Researcher: The target is the PTS EIIB type-2 domain-containing protein, with this sequence: MKKVNILFVCGAGLGSSFACQMAAEDVLSKLGINAKLDHSDISSAVSVKPDIIITAQNFKSQFEKFSVDPKQTTIVYLRNIVSKLEIEEKITPVLREKGVLA

The starting minibinder is: SRIERELRVIIRRLARFLDDLDDDRRQIINVIIFFMRRFVERGANERQVRFLINYMRERGRFLSEELREIIREGRRILRRLLRELRNQ

Predicted starting complex, target first:
Amino acid sequence: MKKVNILFVCGAGLGSSFACQMAAEDVLSKLGINAKLDHSDISSAVSVKPDIIITAQNFKSQFEKFSVDPKQTTIVYLRNIVSKLEIEEKITPVLREKGVLA
Amino acid sequence: SRIERELRVIIRRLARFLDDLDDDRRQIINVIIFFMRRFVERGANERQVRFLINYMRERGRFLSEELREIIREGRRILRRLLRELRNQ
């Protein structure tokens, strides 16, 4: 199984993205997924070309301005960036689509 | 411990504001609560506590005065926790 790359992008500062990544690590551990995790600001996200971008719902309008290749990258929008329940609900179908979860 | 009980009080006080905040400010409070719960449930390390103290200082500027007072109290508690961690 290939290792999925997940990028956390939740604001200009690193704190919110770091918190979201920590919550997501708990979810991924529960699901048994070994993923490459990183976090960045929104301006750097385009060059990374991750499999999954996890971001906040309140940044949706800013992400709509990106030229993200939908064949490469799926964007997940979270209402509560540290809600493990919401993260699990929204990331599970994406992990299946990417072929890392059955 | 006394610090754990104090952090739970801060968490409850912050949580009462969540429904009344706009999305940006709610996310700030969500992050603070997440870290404080994690510290209570799993323990804390010096790096995480320093990070949260700085986060609360930087992001607290965008909050109401009522919330900022709770944030200042929370930061005082976290500084005591940081001193305990450094003395281990």
């Amino acid at each position: 199984m290939k290792k999925v790359n997940i990028l956390f992008v939740c604001g200009a500062g690193l704190g919110s993205s770091f918190a979201c990544q920590m919550a997501a690590e708990d979810v991924l551990s529960k699901l048994g997924i070994n993923a490459k995790l990183d976090h960045s600001d929104i301006s750097s996200a385009v060059s990374v070309k991750p499999d999954i971008i996890i971001t906040a719902q309140n940044f949706k309008s800013q992400f709509e301005k990106f030229s993200v290749d939908p064949k490469q990258t799926t964007i997940v929008y979270l209402r509560n960036i540290v809600s493990k329940l919401e993260i699990e609900e929204k990331i599970t179908p994406v992990l299946r689509e990417k072929g890392v979860l059955a | 411990s006394r610090i754990e009980r104090e952090l739970r009080v801060i968490i409850r006080r912050l949580a009462r504001f969540l429904d009344d905040l706009d999305d940006d400010r709610r996310q700030i409070i969500n992050v603070i609560i997440f870290f404080m719960r994690r510290f209570v449930e799993r323990g804390a390390n010096e790096r995480q506590v320093r990070f949260l103290i700085n986060y609360m200082r930087e992001r607290g500027r965008f909050l109401s005065e009522e919330l900022r007072e709770i944030i200042r109290e929370g930061r005082r508690i976290l500084r005591r926790l940081l001193r305990e961690l450094r003395n281990q």

Modeller: Every structure and effect discussed here is a computational prediction, not a measurement.

Researcher: What does V31T+R38K+R47E do to the starting binder?

Modeller: It is predicted to weaken binding greatly, leaving no reliable bound arrangement. On the binder's second helix, Val31 originally sits against target Ala19 and Ile81, while Arg38 touches target Met22 and forms a salt bridge with target Asp26. Binder Arg47 only grazes the target. A polar threonine may suit that hydrophobic spot poorly, but the replacements cannot be judged separately.

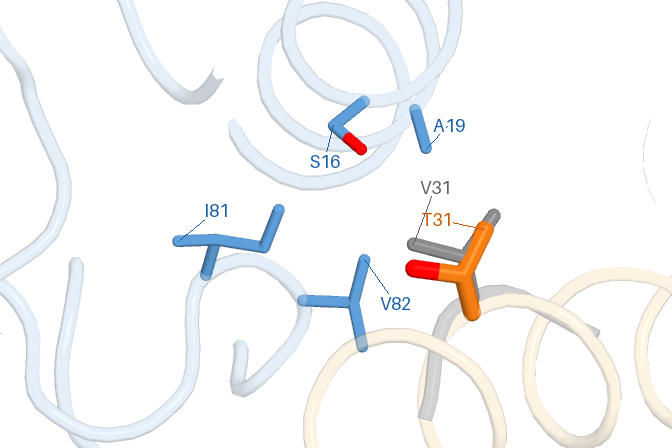
V31T beside target Ala19 and Ile81, with the old side chain gray, the new one orange and target residues blue. These views use one predicted model apiece and draw its polar contacts as dashes; only those that persist from model to model count as bonds in the text.

Researcher: And D23H+V31L+R42H, also from the starting design?

Modeller: Predicted affinity decreases sharply, and the binder's placement becomes uncertain. Binder Asp23 normally touches target Asn58, and binder Arg42 pairs with target Asp26. Mostly neutral histidines remove both charges, while the larger leucine may crowd target Ala19 and Ile81. The starting design remains the reference, meaning the best so far and the basis for the next step.

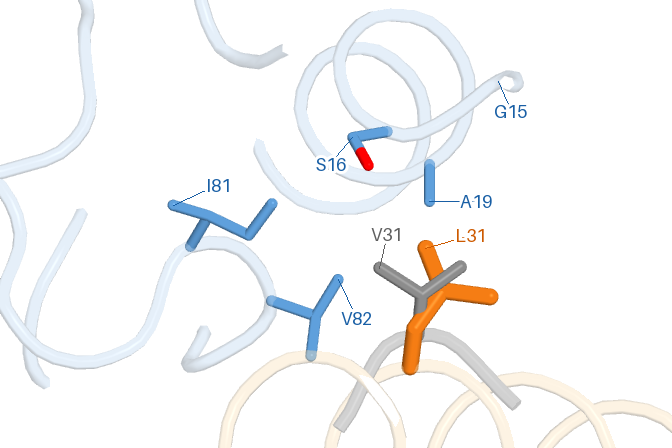
V31L near target Ala19, Ile81 and Val82.

Researcher: What about Q27N+Q48K+Y55F?

Modeller: This is expected to help, and it becomes the reference. Binder Gln27 hydrogen bonds to the backbone of target Arg79 and Ile81, and the shorter asparagine keeps the Ile81 bond and packing. On the binder's third helix, Lys48 rests against target Met22, which glutamine only brushes. Binder Phe55 stays against target Gly15 but loses tyrosine's hydrogen bond to target Ser16. Added packing may outweigh the lost bonds, though no replacement is isolated.

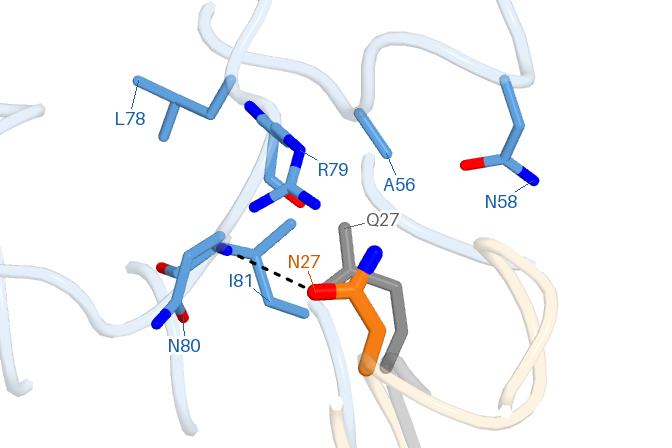
Q27N alongside target Arg79, Asn80 and Ile81.

Researcher: How does N30D+F34Y+F55P compare with that reference?

Modeller: It is predicted to bind far worse, with no dependable complex. In the reference, binder Asn30 touches target Asn80, and binder Phe34 lies against target Met22, Ala23 and Val82. Tyrosine brings a hydroxyl to that hydrophobic patch, aspartate adds a charge nearby, and proline may disrupt the binder's third helix. Any could contribute.

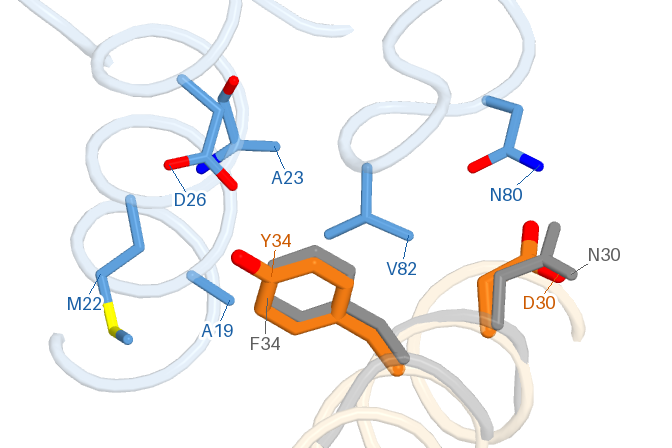
F34Y and N30D with target Met22, Ala23, Asn80 and Val82.

Researcher: What happens with D24F+F62L?

Modeller: Predicted affinity increases, so both replacements carry forward. Binder Asp24 hydrogen bonds to target Asn58, whereas phenylalanine only skims it. Binder position 62 makes no consistent target contact either way. Elsewhere, binder Asn30 gains a hydrogen bond to target Asn80, which may reflect a small repositioning, but the contacts at the replaced positions do not explain the gain.

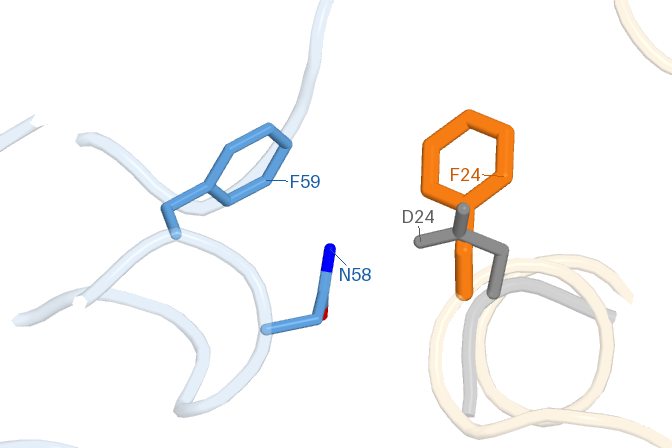
D24F next to target Asn58 and Phe59.

Researcher: What comes of N27Y+V31I?

Modeller: The pair is expected to hurt badly, and no trustworthy arrangement emerges. In the current reference, binder Asn27 bonds to the backbone of both target Arg79 and Ile81. Tyrosine lacks its compact amide, and isoleucine enlarges binder position 31. Both positions touch target Ile81, so crowding there is plausible.

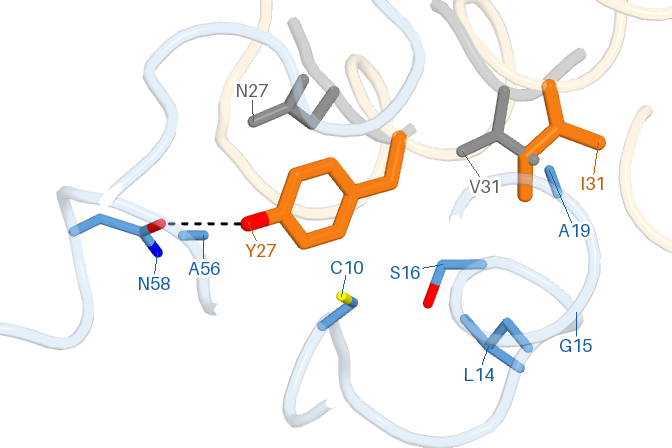
N27Y and V31I among target Ser16, Ala19, Ala56 and Asn58.

Researcher: And N30L+F35M+E65P?

Modeller: Predicted affinity is about unchanged, so the reference stays. Binder Leu30 still touches target Asn80, without asparagine's hydrogen bond. Binder Phe35 spans target Phe18, Ala19 and Met22, while methionine retains only Met22. Position 65, on the binder's fourth helix, has no lasting target contact. Neither that hydrogen bond nor the ring seems essential here.

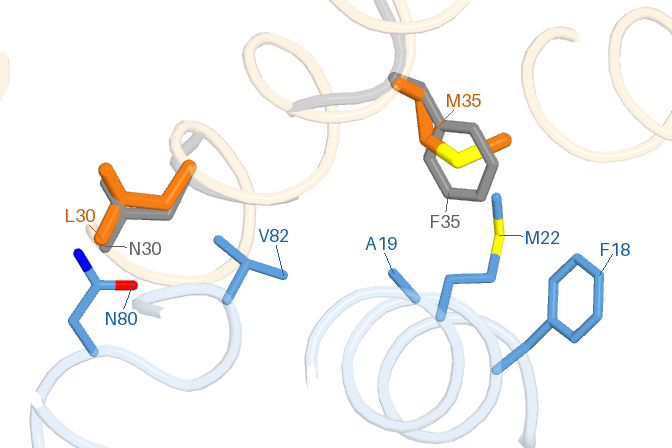
F35M and N30L with target Phe18, Ala19, Met22 and Asn80.

Researcher: What does R42K+F51T+R59L do?

Modeller: It is predicted to bind about equally well and is not kept. Binder Lys42 preserves the salt bridge to target Asp26 without arginine's close approach to the positive target Lys84. Binder Thr51 largely gives up phenylalanine's contact with target Gly15 and Phe18, and binder position 59 stays marginal. Binder Asn30 leaves target Asn80, but binder Asp23 gains a salt bridge to target Arg79, so gains and losses may cancel.

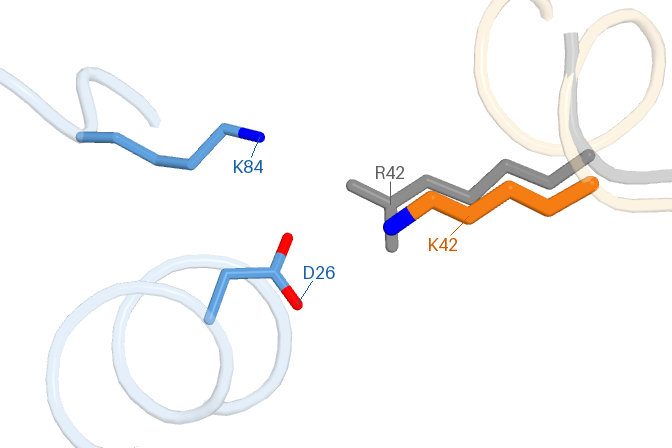
R42K near target Asp26 and Lys84.

Researcher: How about V31Y+F34W+F51H?

Modeller: This step is predicted to diminish binding severely, and the binder cannot be placed reliably. Binder Val31 and Phe34 normally lie against the target helix bearing Ala19, Met22 and Ala23. Enlarging both could push the helices apart, while histidine offers target Phe18 a more polar partner than binder Phe51 does.

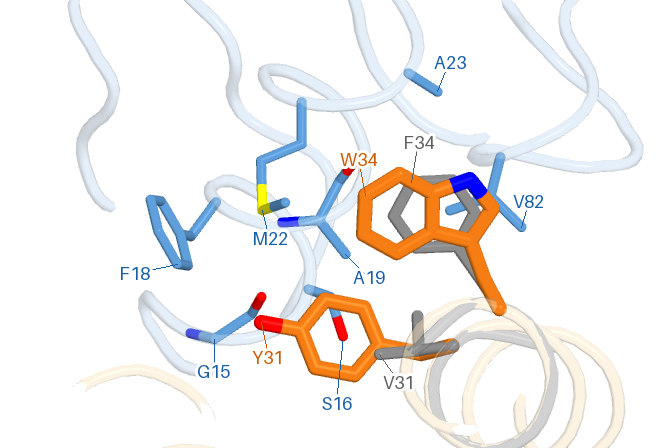
F34W and V31Y laid onto the earlier design's pose, beside target Ala19, Met22, Ala23 and Val82.

Researcher: What is the effect of F24L+F35M+R38I?

Modeller: Predicted affinity decreases steeply, with no credible bound structure. F35M is tolerated in an earlier step, and binder Phe24 only skims the target, so suspicion falls on R38I. Isoleucine cannot replace arginine's salt bridge to target Asp26, although this combination does not prove that is the cause.

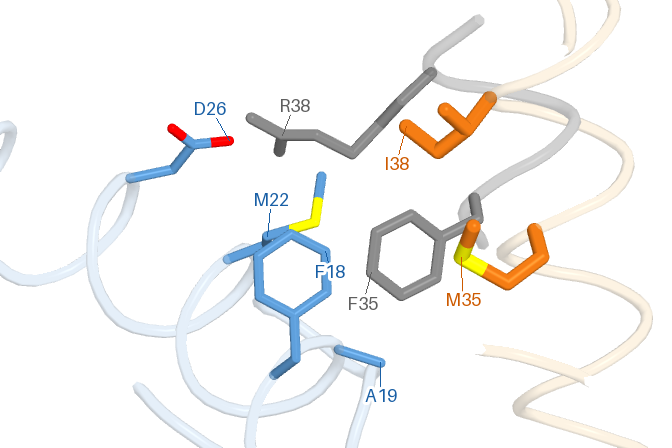
F35M and R38I facing target Phe18, Ala19, Met22 and Asp26.

Researcher: And F17H+N30L?

Modeller: That is predicted to weaken binding. Binder Leu30 again keeps contact with target Asn80 but loses the hydrogen bond. Since N30L also appears in a neutral step, F17H may matter. It lies on the binder's first helix without a persistent target contact, so any effect would probably be indirect, perhaps through the binder's fold.

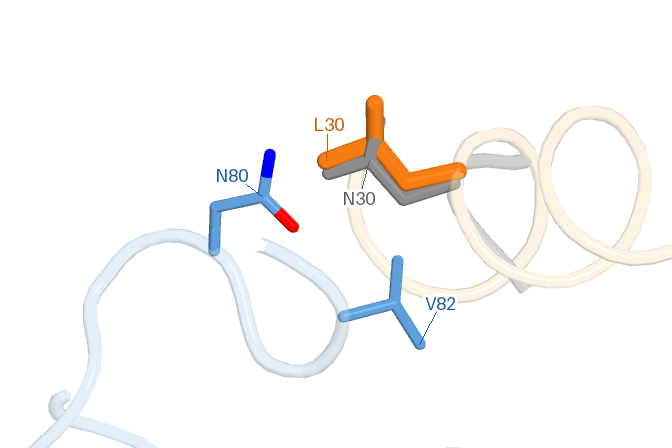
N30L beside target Asn80 and Val82.

Researcher: What follows from N30Q+F34S+R42Y?

Modeller: The design is predicted to bind much worse, and its position on the target is unresolved. Serine is probably too small and polar to cover target Met22, Ala23 and Val82 as binder Phe34 does. The step also removes a positive partner for target Asp26 and lengthens the amide facing target Asn80, so the cause may be shared.

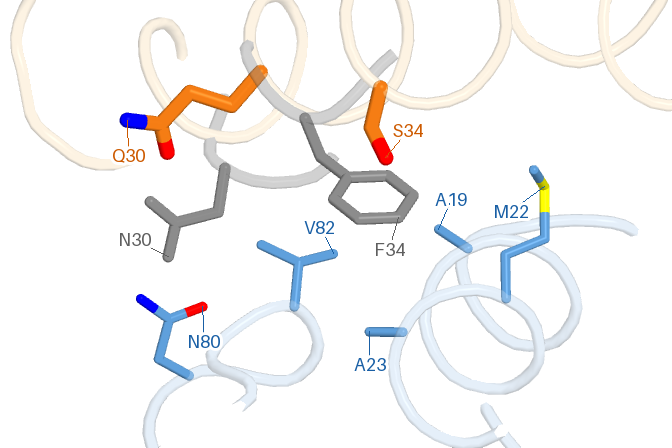
F34S and N30Q near target Met22, Ala23, Asn80 and Val82.

Researcher: How does N27W+N30T+V31A fare?

Modeller: It is expected to hurt greatly, leaving no convincing complex. Tryptophan replaces the small amide that bonds to the target backbone, threonine may not reach target Asn80, and alanine offers target Ala19 and Ile81 less surface than valine. One face of the binder helix may thus acquire both a bulge and a gap.

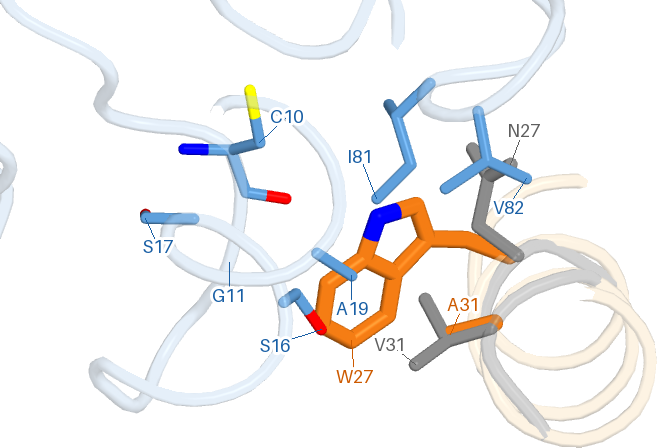
N27W and V31A laid onto the earlier design's pose, with target Ser16, Ala19 and Ile81.

Researcher: What about V31F+F51M+F55V?

Modeller: These are predicted to diminish binding drastically, and the new contacts are too uncertain to read. Phenylalanine may not fit valine's space by target Ala19 and Ile81. The binder's third helix also loses the rings of Phe51 and Phe55, which otherwise rest on target Gly15, where the absence of a side chain allows a close approach.

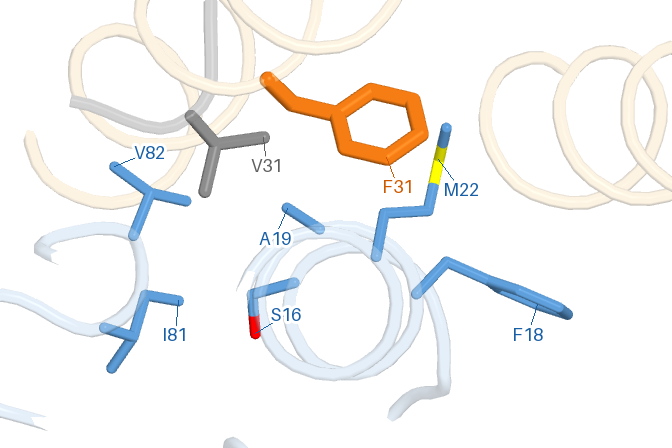
V31F among target Phe18, Ala19, Met22 and Ile81.

Researcher: And N27Q+F51Y+R59E?

Modeller: Predicted affinity decreases substantially. Binder Gln27 keeps asparagine's backbone bonds, and binder Tyr51 still touches target Phe18 while hydrogen bonding to the backbone of target Gly15. Binder Glu59 loses arginine's faint contact with target Ala12 and Gly13, and binder Asn30 loses its bond to target Asn80. These modest changes do not account for so large a drop.

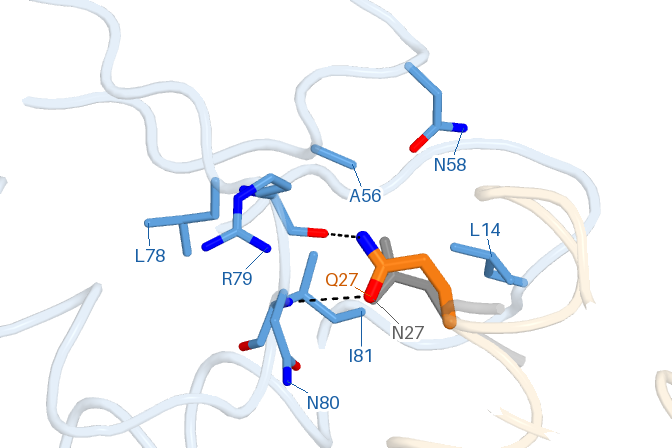
N27Q next to target Arg79, Asn80 and Ile81.

Researcher: What happens with F35M+E58D+R59G?

Modeller: This is predicted to boost binding greatly, and it becomes the reference. Binder Met35 again keeps only target Met22 of phenylalanine's partners. On the binder's third helix, Asp58 and Gly59 just brush target Leu14, where previously Glu58 has no stable contact and Arg59 grazes target Ala12 and Gly13.

The clearer gains lie elsewhere. Binder Asp23 forms a salt bridge with target Arg79, binder Phe24 meets target Ala12, and binder Ile28 settles against target Leu14, though binder Phe55 leaves target Gly15. Removing the bulky arginine may let that target loop sit closer, but no single replacement can take the credit.

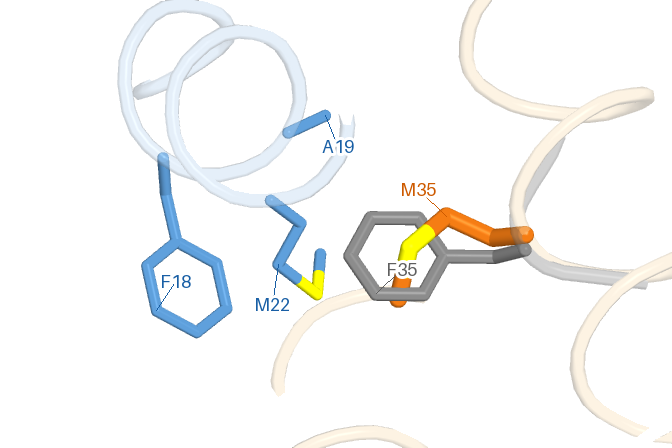
F35M beside target Phe18, Ala19 and Met22.

Researcher: How does D23E+R42M+F51W compare with that?

Modeller: Predicted binding holds roughly level, and the reference is unchanged. Binder Glu23 preserves the salt bridge to target Arg79. Binder Trp51 keeps target Phe18 but not Gly15, and binder Leu62 gains contact with target Leu14. Binder Met42 gives up both the attraction to target Asp26 and the likely repulsion from target Lys84, which may offset each other.

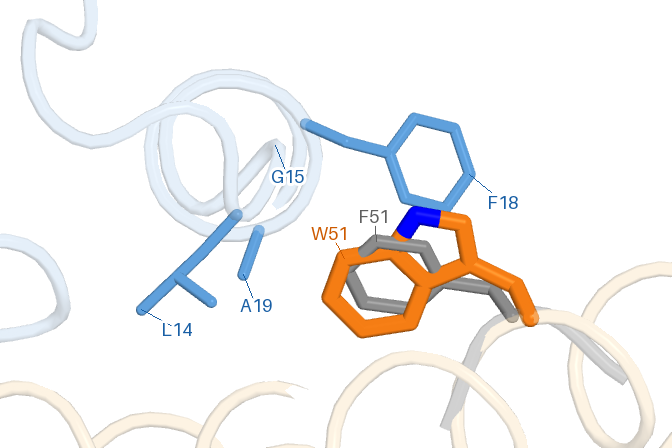
F51W near target Leu14, Gly15 and Phe18.

Researcher: What does F24D+I28L do?

Modeller: It is predicted to weaken binding sharply. Binder Phe24 now lies against target Ala12, Asn58 and Phe59, and aspartate trades that packing for a hydrogen bond to Asn58. Binder Leu28 loses isoleucine's contact with target Leu14, suggesting that branching matters as well as hydrophobicity. Binder Asp23 and Asn27 also lose their bonds to target Arg79, so this end of the helix may shift.

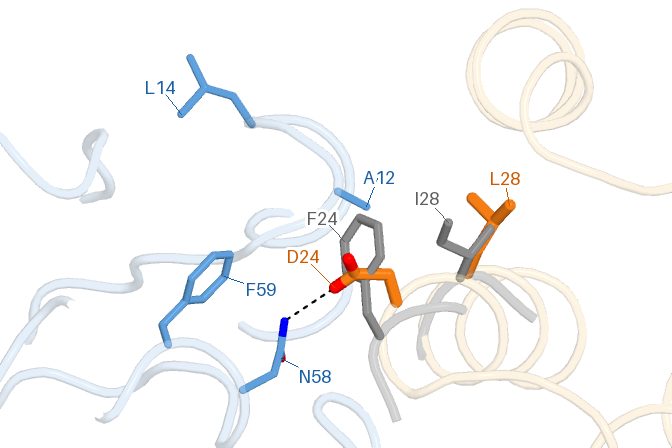
F24D and I28L with target Ala12, Leu14, Asn58 and Phe59.

Researcher: And D23Y+R38Y+F55V?

Modeller: The combination is expected to hurt a great deal. The tyrosines lean against target Arg79 and Met22, respectively, but the salt bridges to target Arg79 and Asp26 disappear. Binder Val55 scarcely reaches target Leu14, whereas phenylalanine covers both it and target Ser16. Binder Phe24 also exchanges its former partners for target Leu14. The new packing apparently cannot make up for these losses.

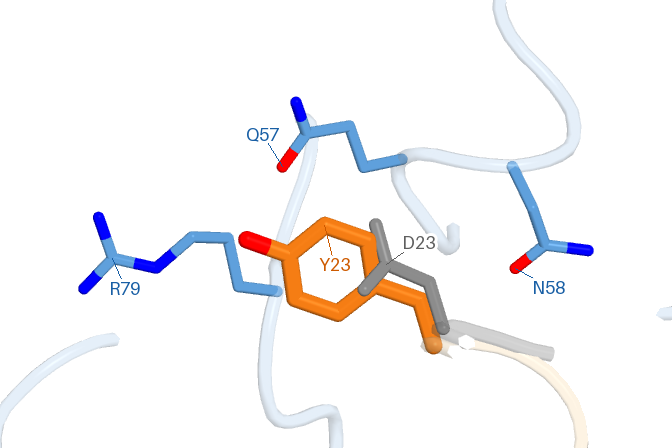
D23Y alongside target Gln57, Asn58 and Arg79.

Researcher: Which design is best overall?

Modeller: The one carrying Q27N+Q48K+Y55F, D24F+F62L and F35M+E58D+R59G. It is predicted to bind far better than the start, with a confidently modelled interface. Its sequence is: SRIERELRVIIRRLARFLDDLDDFRRNIINVIIFMMRRFVERGANERKVRFLINFMRDGGRLLSEELREIIREGRRILRRLLRELRNQ

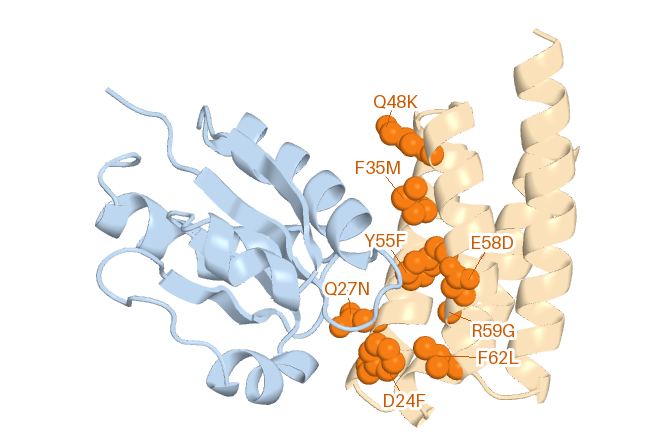
The whole final complex, with the target pale blue, the binder pale orange and side chains that differ from the start as orange spheres.

Researcher: What does this target want from a binder?

Modeller: The predictions favor a helix with a closely fitted hydrophobic center: binder Val31 against target Ala19 and Ile81, and binder Phe34 against target Met22, Ala23 and Val82. Every step altering either is expected to hurt greatly, though always alongside other replacements. Beside them, methionine suffices at binder position 35. Binder Phe24, Ile28 and Phe55 extend the hydrophobic cover to the target loop around Ala12 and Leu14.

Around that center, the predictions favor an acid at binder position 23 for target Arg79, a compact asparagine at 27 for the backbone of target Arg79 and Ile81, and arginine at 38 for target Asp26. Binder positions 30, 42 and 51 accept some alternatives, depending on the accompanying changes. The combined steps argue against resizing the central side chains or making them polar, placing large rings at binder position 27, removing the charge at 38, and putting valine or proline at 55.